Substitutions in a nanobody against a sulfurtransferase

Target, a Pseudomonadota sulfurtransferase: MVPGRGRGVETVSDESSQLYVAGEPISLDAEGFLVDREHWFPEVAEALADRDGVQLGEDHWWLIEFVRDHHARYGNPPLMRVVVAEYRKRRPDSRGSRDLYRLFPDGPVREACRYGGLPKPDWCI

Starting nanobody: EVQLVESGGGVVQPGGSLRLSCVASRIIFSLGLVAWYRQTPGNQRDWLATISSYGTEYYADSVKGRFTVSRDNAKNTVYLQMNSLRPEDTALYYCRDYVRSYWGQGTLVTVSS

This is the structural model for those sequences.
């Protein structure tokens, strides 16, 4: 049941939350994905990562931008094998997926989509 | 130390235009995801616009239609074109490169009637 209607102050259920980022209200679903993707801007990614205790570095931002660009072009996130191939181009001595899972322990594509304000990937890894 | 440098601020009449620039102090670092913010005294910085490394543009509702963010990768520069300026746009304007977590010193824009 959706609690409250209209302009009530206590309308957020336990299954969703609202985050304020740089003065902008950002609604999240129960898994921490943005409800309205058009509200995303870079500080939203930092706020989400901060809730997880993750400091976003250069390689984190690379993947976040990569999945956002890929989604904008094709309507879906990239497959993990595509991500690994592109990551090795920028980091030729990388260990591929192992390094990506160190950056995003709960799944590189999944978490880059979540921090990037994109829908949860179908394969959820 | 790498710093961002904003420029292009100044005094302008309402309805006027200004173009701000954001460059990295060291040319070997390509700007990544770059956002523009502004700040008035006693307030937090307000996000205005972002341009991604791929050229995708994002705007806060308060400036959509009046401000345009752009980039010139050959010059390693990001711009904020501000049109139809209003007195409430008076602020110190900052750019930020999120990929490397750098901030600039800010450039002052004054819109006075």
């Amino acid at each position: 049941m959706v609690p409250g209607r209209g302009r009530g102050v206590e309308t957020v259920s336990d299954e969703s939350s609202q985050l304020y980022v740089a003065g902008e209200p950002i609604s999240l679903d129960a898994e921490g994905f943005l409800v309205d993707r058009e509200h995303w801007f870079p500080e939203v990614a930092e706020a989400l990562a901060d809730r997880d205790g993750v400091q976003l570095g250069e390689d984190h931002w690379w993947l976040i931008e990569f999945v956002r660009d890929h989604h904008a072009r094709y309507g879906n996130p990239p497959l993990m094998r595509v991500v690994v191939a592109e990551y090795r181009k920028r980091r030729p001595d990388s260990r591929g997926s192992r390094d990506l899972y160190r950056l995003f322990p709960d799944g590189p594509v999944r978490e880059a989509c979540r921090y990037g304000g994109l829908p949860k990937p179908d394969w959820c890894i | 130390e790498v710093q961002l440098v904003e420029s292009g601020g100044g005094v302008v009449q309402p309805g006027g235009s200004l173009r701000l620039s954001c460059v990295a102090s060291r040319i070997i670092f390509s700007l990544g995801l770059v956002a523009w913010y502004r700040q008035t005294p006693g307030n937090q910085r307000d996000w205005l616009a972002t341009i991604s490394s791929y050229g995708t543009e994002y705007y806060a509702d308060s400036v959509k239609g009046r401000f345009t963010v752009s980039r010139d990768n050959a010059k390693n520069t990001v711009y904020l074109q501000m049109n139809s300026l209003r007195p409430e746009d008076t602020a110190l304007y900052y750019c930020r490169d999120y990929v490397r977590s750098y901030w600039g010193q800010g450039t002052l824009v004054t819109v006075s009637s």

The site is a largely acidic, helical surface. Target E43, E46, E58, E65 and D69 lie alongside P42, W61, R68 and the loop residues W40 and F41. Numbering is sequential along each chain, not by antibody convention.

All structures and effects on binding are computed, and none is measured. Each trial modifies the best design so far, the incumbent, and is compared with it.

Trial 1. Q: Does L33→M in CDR1 improve binding, or is it a liability? A: It is predicted to improve binding, and becomes the incumbent. Like leucine, methionine rests against target P42, W61 and E65. Its flexible chain may let the neighbours settle better: binder W47 gains target E43 and binder Y58 gains target F41 and P42, although some other packing is lost.

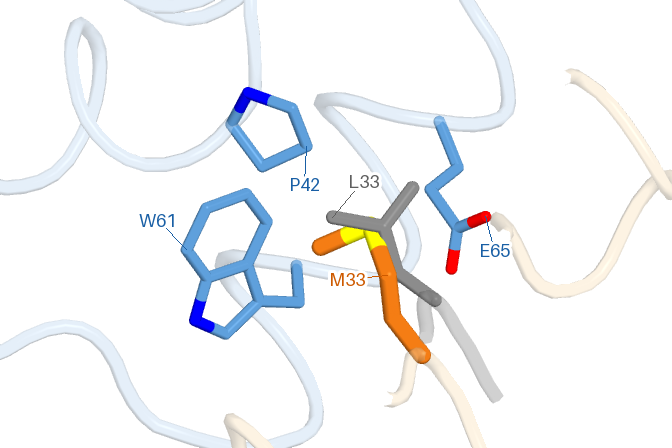
L33→M beside target P42, W61 and E65, with the old side chain gray, the new one orange and target residues blue. Here and below, any dashes link polar atoms that lie close in one sampled model; the text counts only contacts that most of the models share.

Trial 2. Q: What is the effect of R96→Y in CDR3? A: Strongly negative, by prediction. Arginine forms a salt bridge with target E46, whereas the tyrosine variant cannot be placed reliably on the target. This acidic patch probably needs the positive charge.

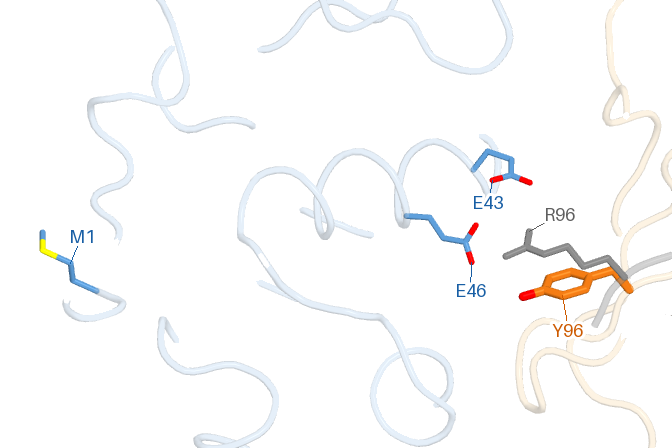
R96→Y with target E43 and E46.

Trial 3. Q: Does Y98→H in CDR3 impair binding? A: Yes, predicted binding is much impaired. Tyrosine lies against target P42, E43, E46 and W61 and hydrogen-bonds to E43. Histidine gains a backbone hydrogen bond with W61 but loses E46 and the bond to E43, and the binder shifts. The smaller ring may lack the reach.

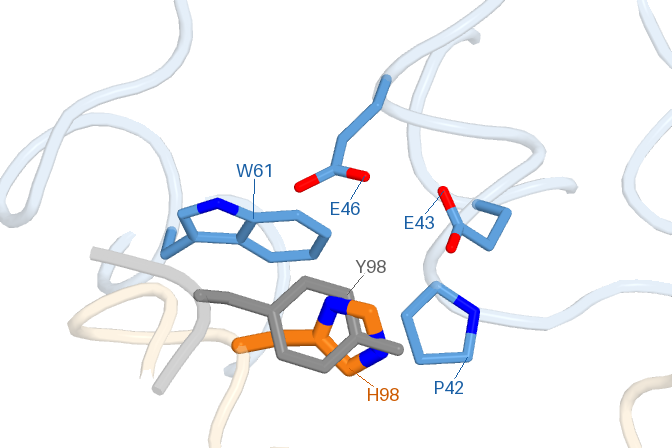
Y98→H with target P42, E43, E46 and W61.

Trial 4. Q: Any binding benefit from M33→I in CDR1? A: None; it is a predicted liability. Isoleucine touches the same target P42, W61 and E65, but binder Y98 loses its hydrogen bond to target E43, and binder W47 its contact there. A branched side chain may seat the neighbours less well.

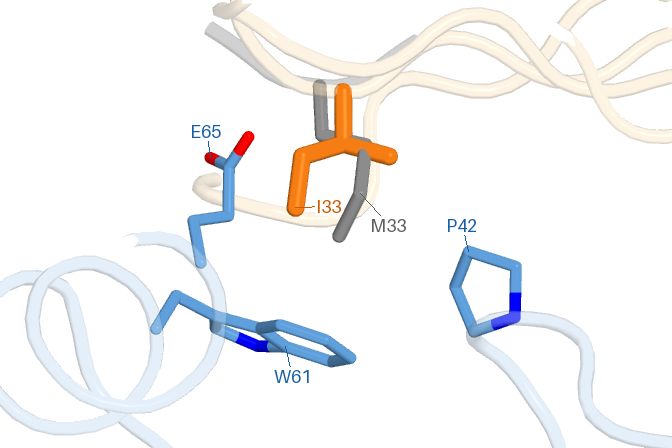
M33→I with target P42, W61 and E65.

Trial 5. Q: Is S53→T/Y58→F/Y98→M, spanning CDR2 and CDR3, a gain-of-affinity combination? A: No, computed affinity falls sharply. T53 keeps serine's hydrogen bonds to target E65. F58 only brushes against target R68, giving up the hydrogen bond to it and the packing on W40, F41 and P42. M98 loses target E43 and E46, and the binder moves. The two missing tyrosine hydroxyls are suspects, but neither is isolated here.

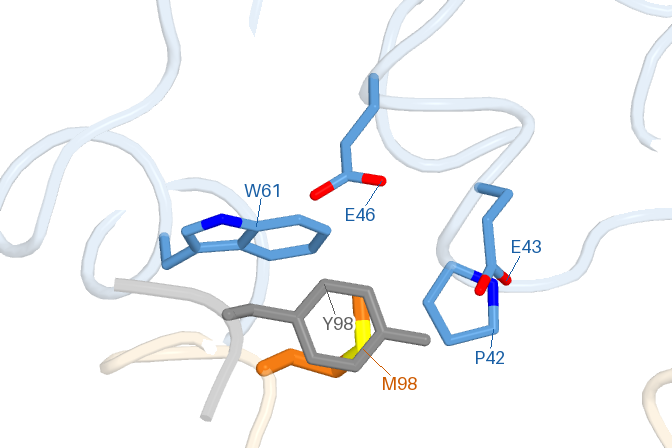
Y98→M with target P42, E43, E46 and W61.

Trial 6. Q: Does Y98→S in CDR3 help binding or hurt it? A: It is predicted to hurt badly. No dependable binding position emerges. Serine keeps a hydroxyl but is probably far too short to cover target P42 and W61 or reach E43 as tyrosine does.

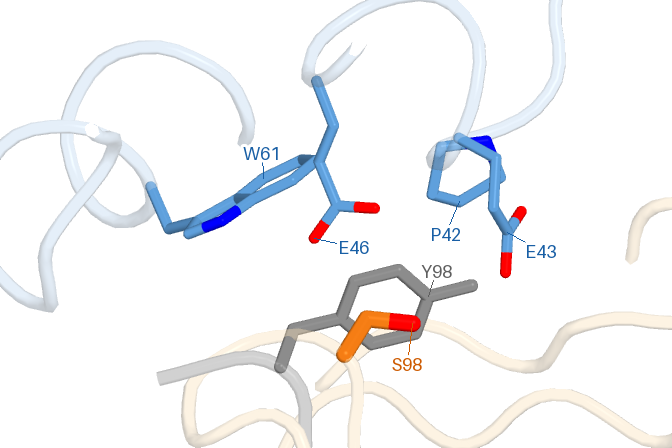
Y98→S with target P42, E43, E46 and W61.

Trial 7. Q: What is the effect of S52→T/Y58→F/Y98→M, in CDR2 and CDR3? A: Strongly negative in the model. T52 presses on target E65, which serine only grazes. However, F58 loses target F41, P42 and the hydrogen bond to R68, while M98 loses target E43 and E46 and gains a backbone bond with W61. Sharing both tyrosine replacements with trial 5 makes that pair the likely cause.

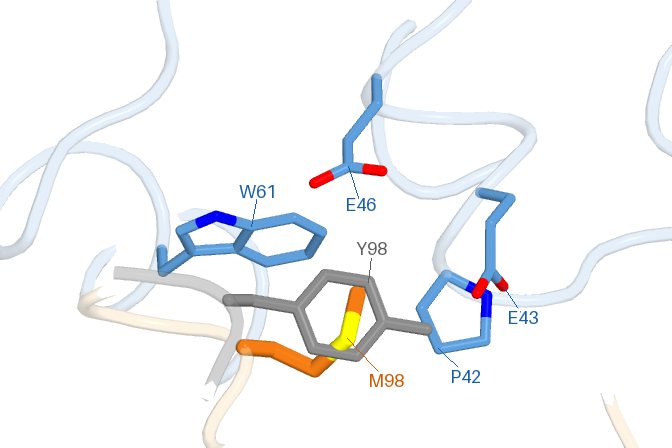
Y98→M with target P42, E43, E46 and W61.

Trial 8. Q: Does S53→K in CDR2 impair binding? A: Yes, severely, according to the prediction. Serine's hydrogen bonds to target E65 disappear, and binder Y54 leaves target D69. Lysine might seem suited to an acidic site, but it ends up near target R90, where its positive charge is probably repelled.

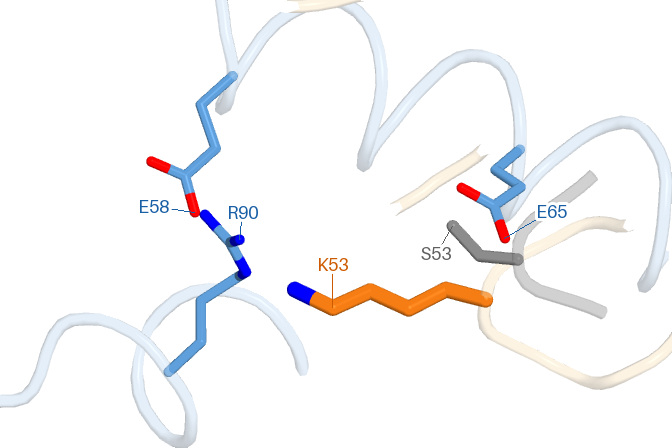
S53→K with target E58, E65 and R90.

Trial 9. Q: Any binding benefit from Y54→F/R96→S/Y98→I, in CDR2 and CDR3? A: None; it is a large predicted liability. The complex has no trustworthy arrangement. The replaced residues pack on target E65 and D69, pair with E46 and hydrogen-bond to E43, respectively. Trial 2 suggests that losing the arginine could suffice, though the three effects cannot be separated.

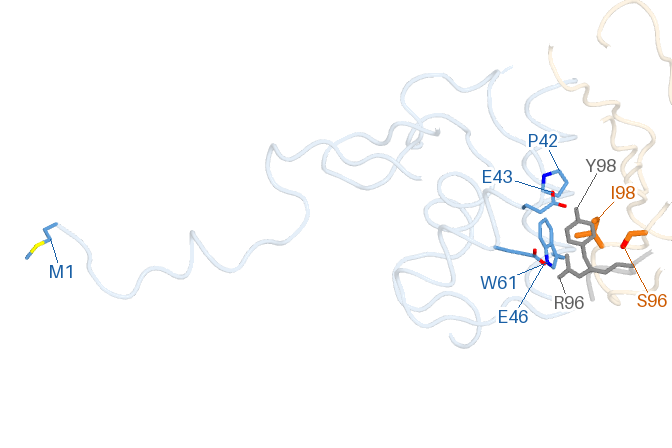
Y98→I and R96→S with target P42, E43, E46 and W61.

Trial 10. Q: Is S53→Y in CDR2 a gain-of-affinity substitution? A: No, it reduces predicted affinity. Tyrosine only skims target E65, where serine makes hydrogen bonds. Binder Y54 loses target D69, and binder Y58 loses target F41 and its bond to R68. The bulky ring may unsettle the loop.

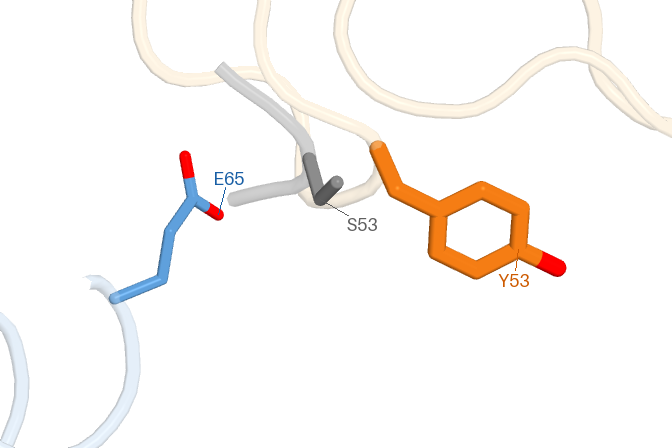
S53→Y with target E65.

Trial 11. Q: Does A35→P in CDR1 improve binding, or is it a liability? A: It is a major predicted liability. Alanine hardly meets target E43, yet with proline the model finds no convincing placement. Proline restricts the backbone and lacks an amide hydrogen, so it may distort the binder's own fold.

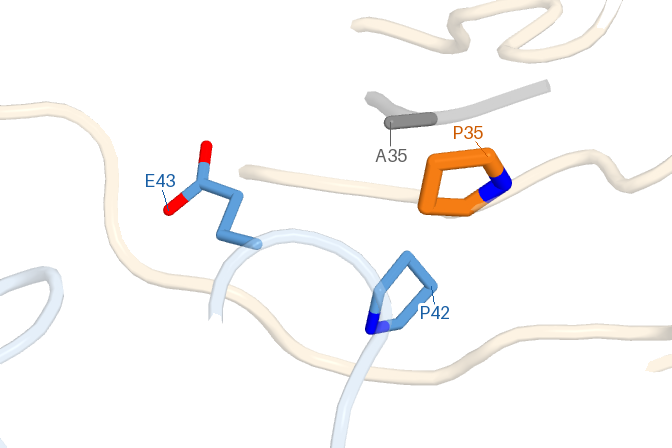
A35→P with target P42 and E43.

Trial 12. Q: What is the effect of Y54→R/Y58→W/R96→G, in CDR2 and CDR3? A: The computed effect is strongly negative. The binding position becomes uncertain, so new contacts cannot be read. Glycine cannot pair with target E46, and tryptophan lacks the hydroxyl that tyrosine can offer target R68. Whether R54 suits the nearby target E65 and D69 remains open.

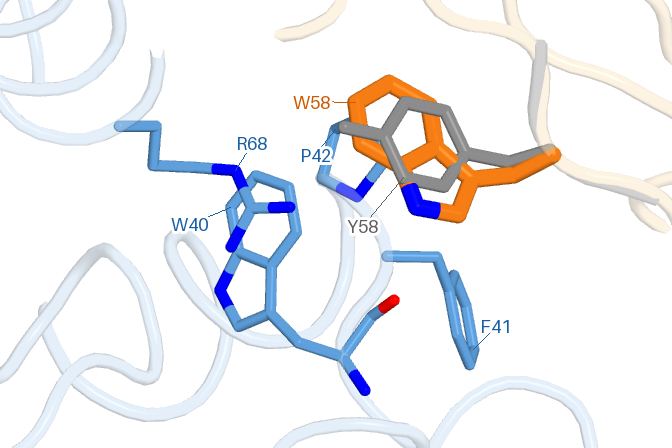
Y58→W, overlaid on the incumbent's pose, with target W40, F41, P42 and R68.

Trial 13. Q: Does S52→T/S53→T/Y54→M in CDR2 impair binding? A: No, predicted binding improves, and this becomes the incumbent, with M33 retained. T52 grazes target E65 as serine does. T53 gives up the hydrogen bonds to E65 and has no lasting contact, while M54 keeps target D69 but leaves E65. The contacts do not explain the gain, and no single substitution can be credited.

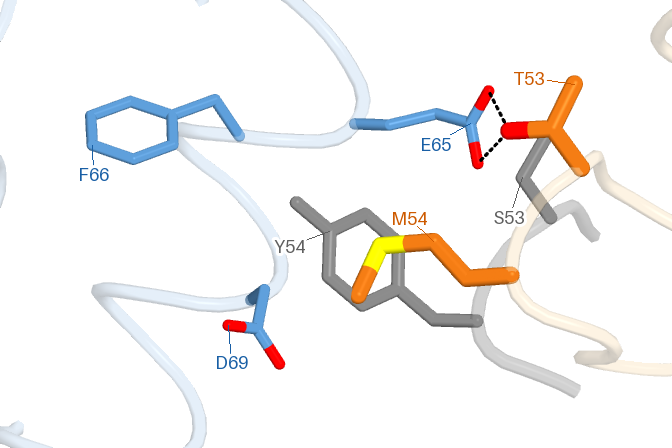
Y54→M and S53→T with target E65, F66 and D69.

Trial 14. Q: Any binding benefit from Y58→F/Y98→M/R100→S, in CDR2 and CDR3? A: None; modelled binding weakens. F58 and M98 preserve the tyrosines' packing, and binder V99 gains target W61. However, the hydrogen bonds to target R68 and E43 vanish, as does R100's salt bridge with target E58. Packing apparently cannot make up for these combined polar losses.

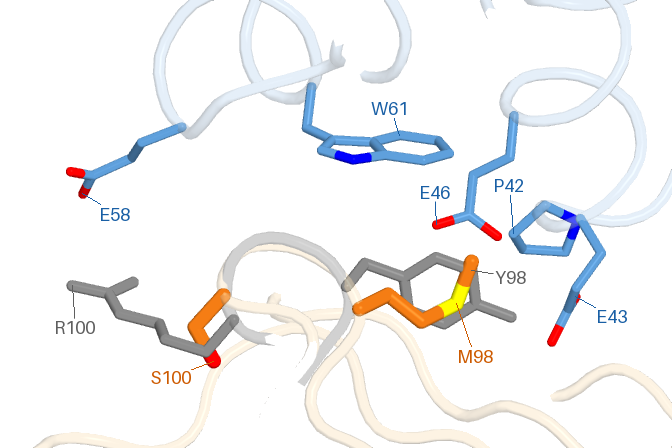
Y98→M and R100→S with target P42, E43, E46, E58 and W61.

Trial 15. Q: Is Y98→M alone, in CDR3, a gain-of-affinity substitution? A: No, predicted affinity drops. Methionine still covers target P42, E43, E46 and W61, and binder V99 again reaches W61. The hydrogen bond to E43 is the one contact lost, which suggests that tyrosine's hydroxyl matters as well as its size.

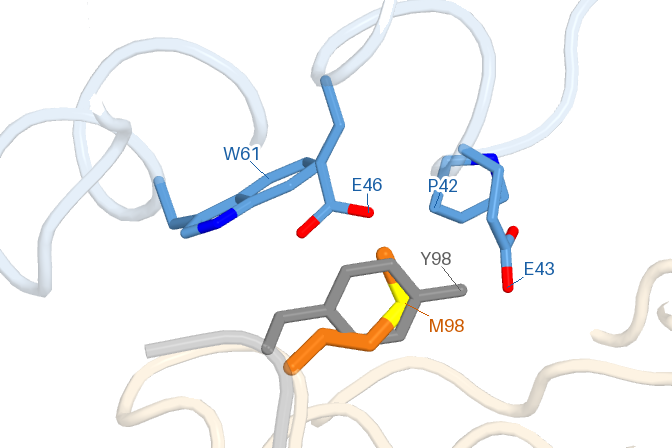
Y98→M with target P42, E43, E46 and W61.

Trial 16. Q: Does Y58→F alone, in CDR2, help binding or hurt it? A: It is expected to hurt greatly. Phenylalanine loses target W40, F41 and P42 and keeps just a faint touch on R68. Tyrosine's hydrogen bond to R68 may help hold the ring in place. Trial 14 includes this substitution yet keeps the packing and suffers less, so these effects do not simply add.

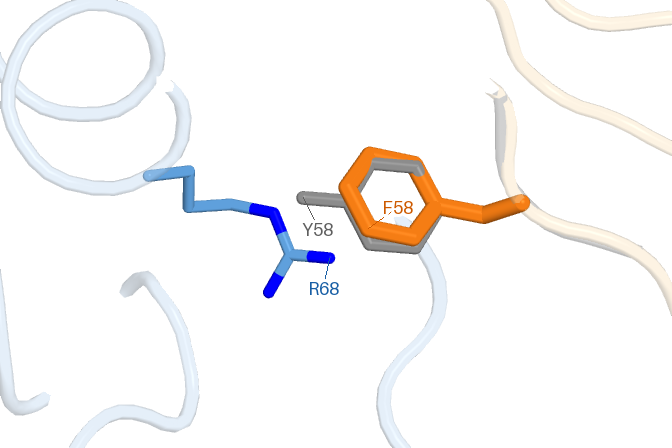
Y58→F with target R68, the old binder overlaid on the new pose.

Trial 17. Q: What is the effect of V34→M in CDR1? A: Negative, as computed. Neither residue stays in contact with the target, so the interface offers no explanation. The longer side chain might disturb the binder's internal packing.

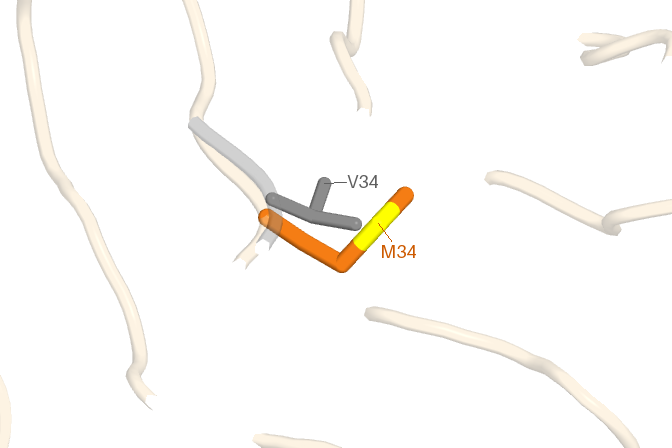
V34→M, with no target residue near enough to be drawn.

The best design overall comes from trial 13 and carries L33→M/S52→T/S53→T/Y54→M. It is predicted to bind far better than the starting nanobody, and its interface is modelled with confidence.

Final sequence: EVQLVESGGGVVQPGGSLRLSCVASRIIFSLGMVAWYRQTPGNQRDWLATITTMGTEYYADSVKGRFTVSRDNAKNTVYLQMNSLRPEDTALYYCRDYVRSYWGQGTLVTVSS

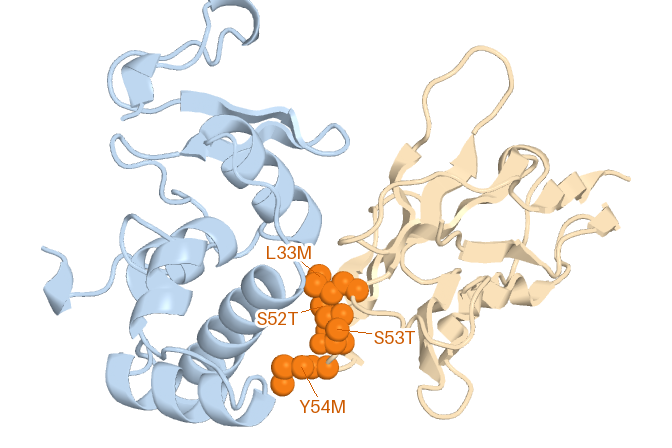
The final complex, with the target pale blue, the binder pale orange and side chains that differ from the start as orange spheres.

What does this target want from a binder? The predictions favor side chains that combine packing with a polar anchor. Binder Y58 covers target W40, F41 and P42 while hydrogen-bonding to R68, and binder Y98 covers target P42 and W61 while hydrogen-bonding to E43. They also favor a positive charge at binder 96, where arginine pairs with target E43 and E46. Binder R100 pairs with target E58, and framework Y37 and W47 both meet target E43, but none of these three is tested alone.

At binder 33, flexible methionine is preferred over leucine or isoleucine against target P42 and W61. In CDR2, T52, T53 and M54 are favored as a set, even without hydrogen bonds to target E65. The predictions argue against replacing binder Y58, R96 or Y98, and against lysine or tyrosine at 53, proline at 35 and methionine at 34.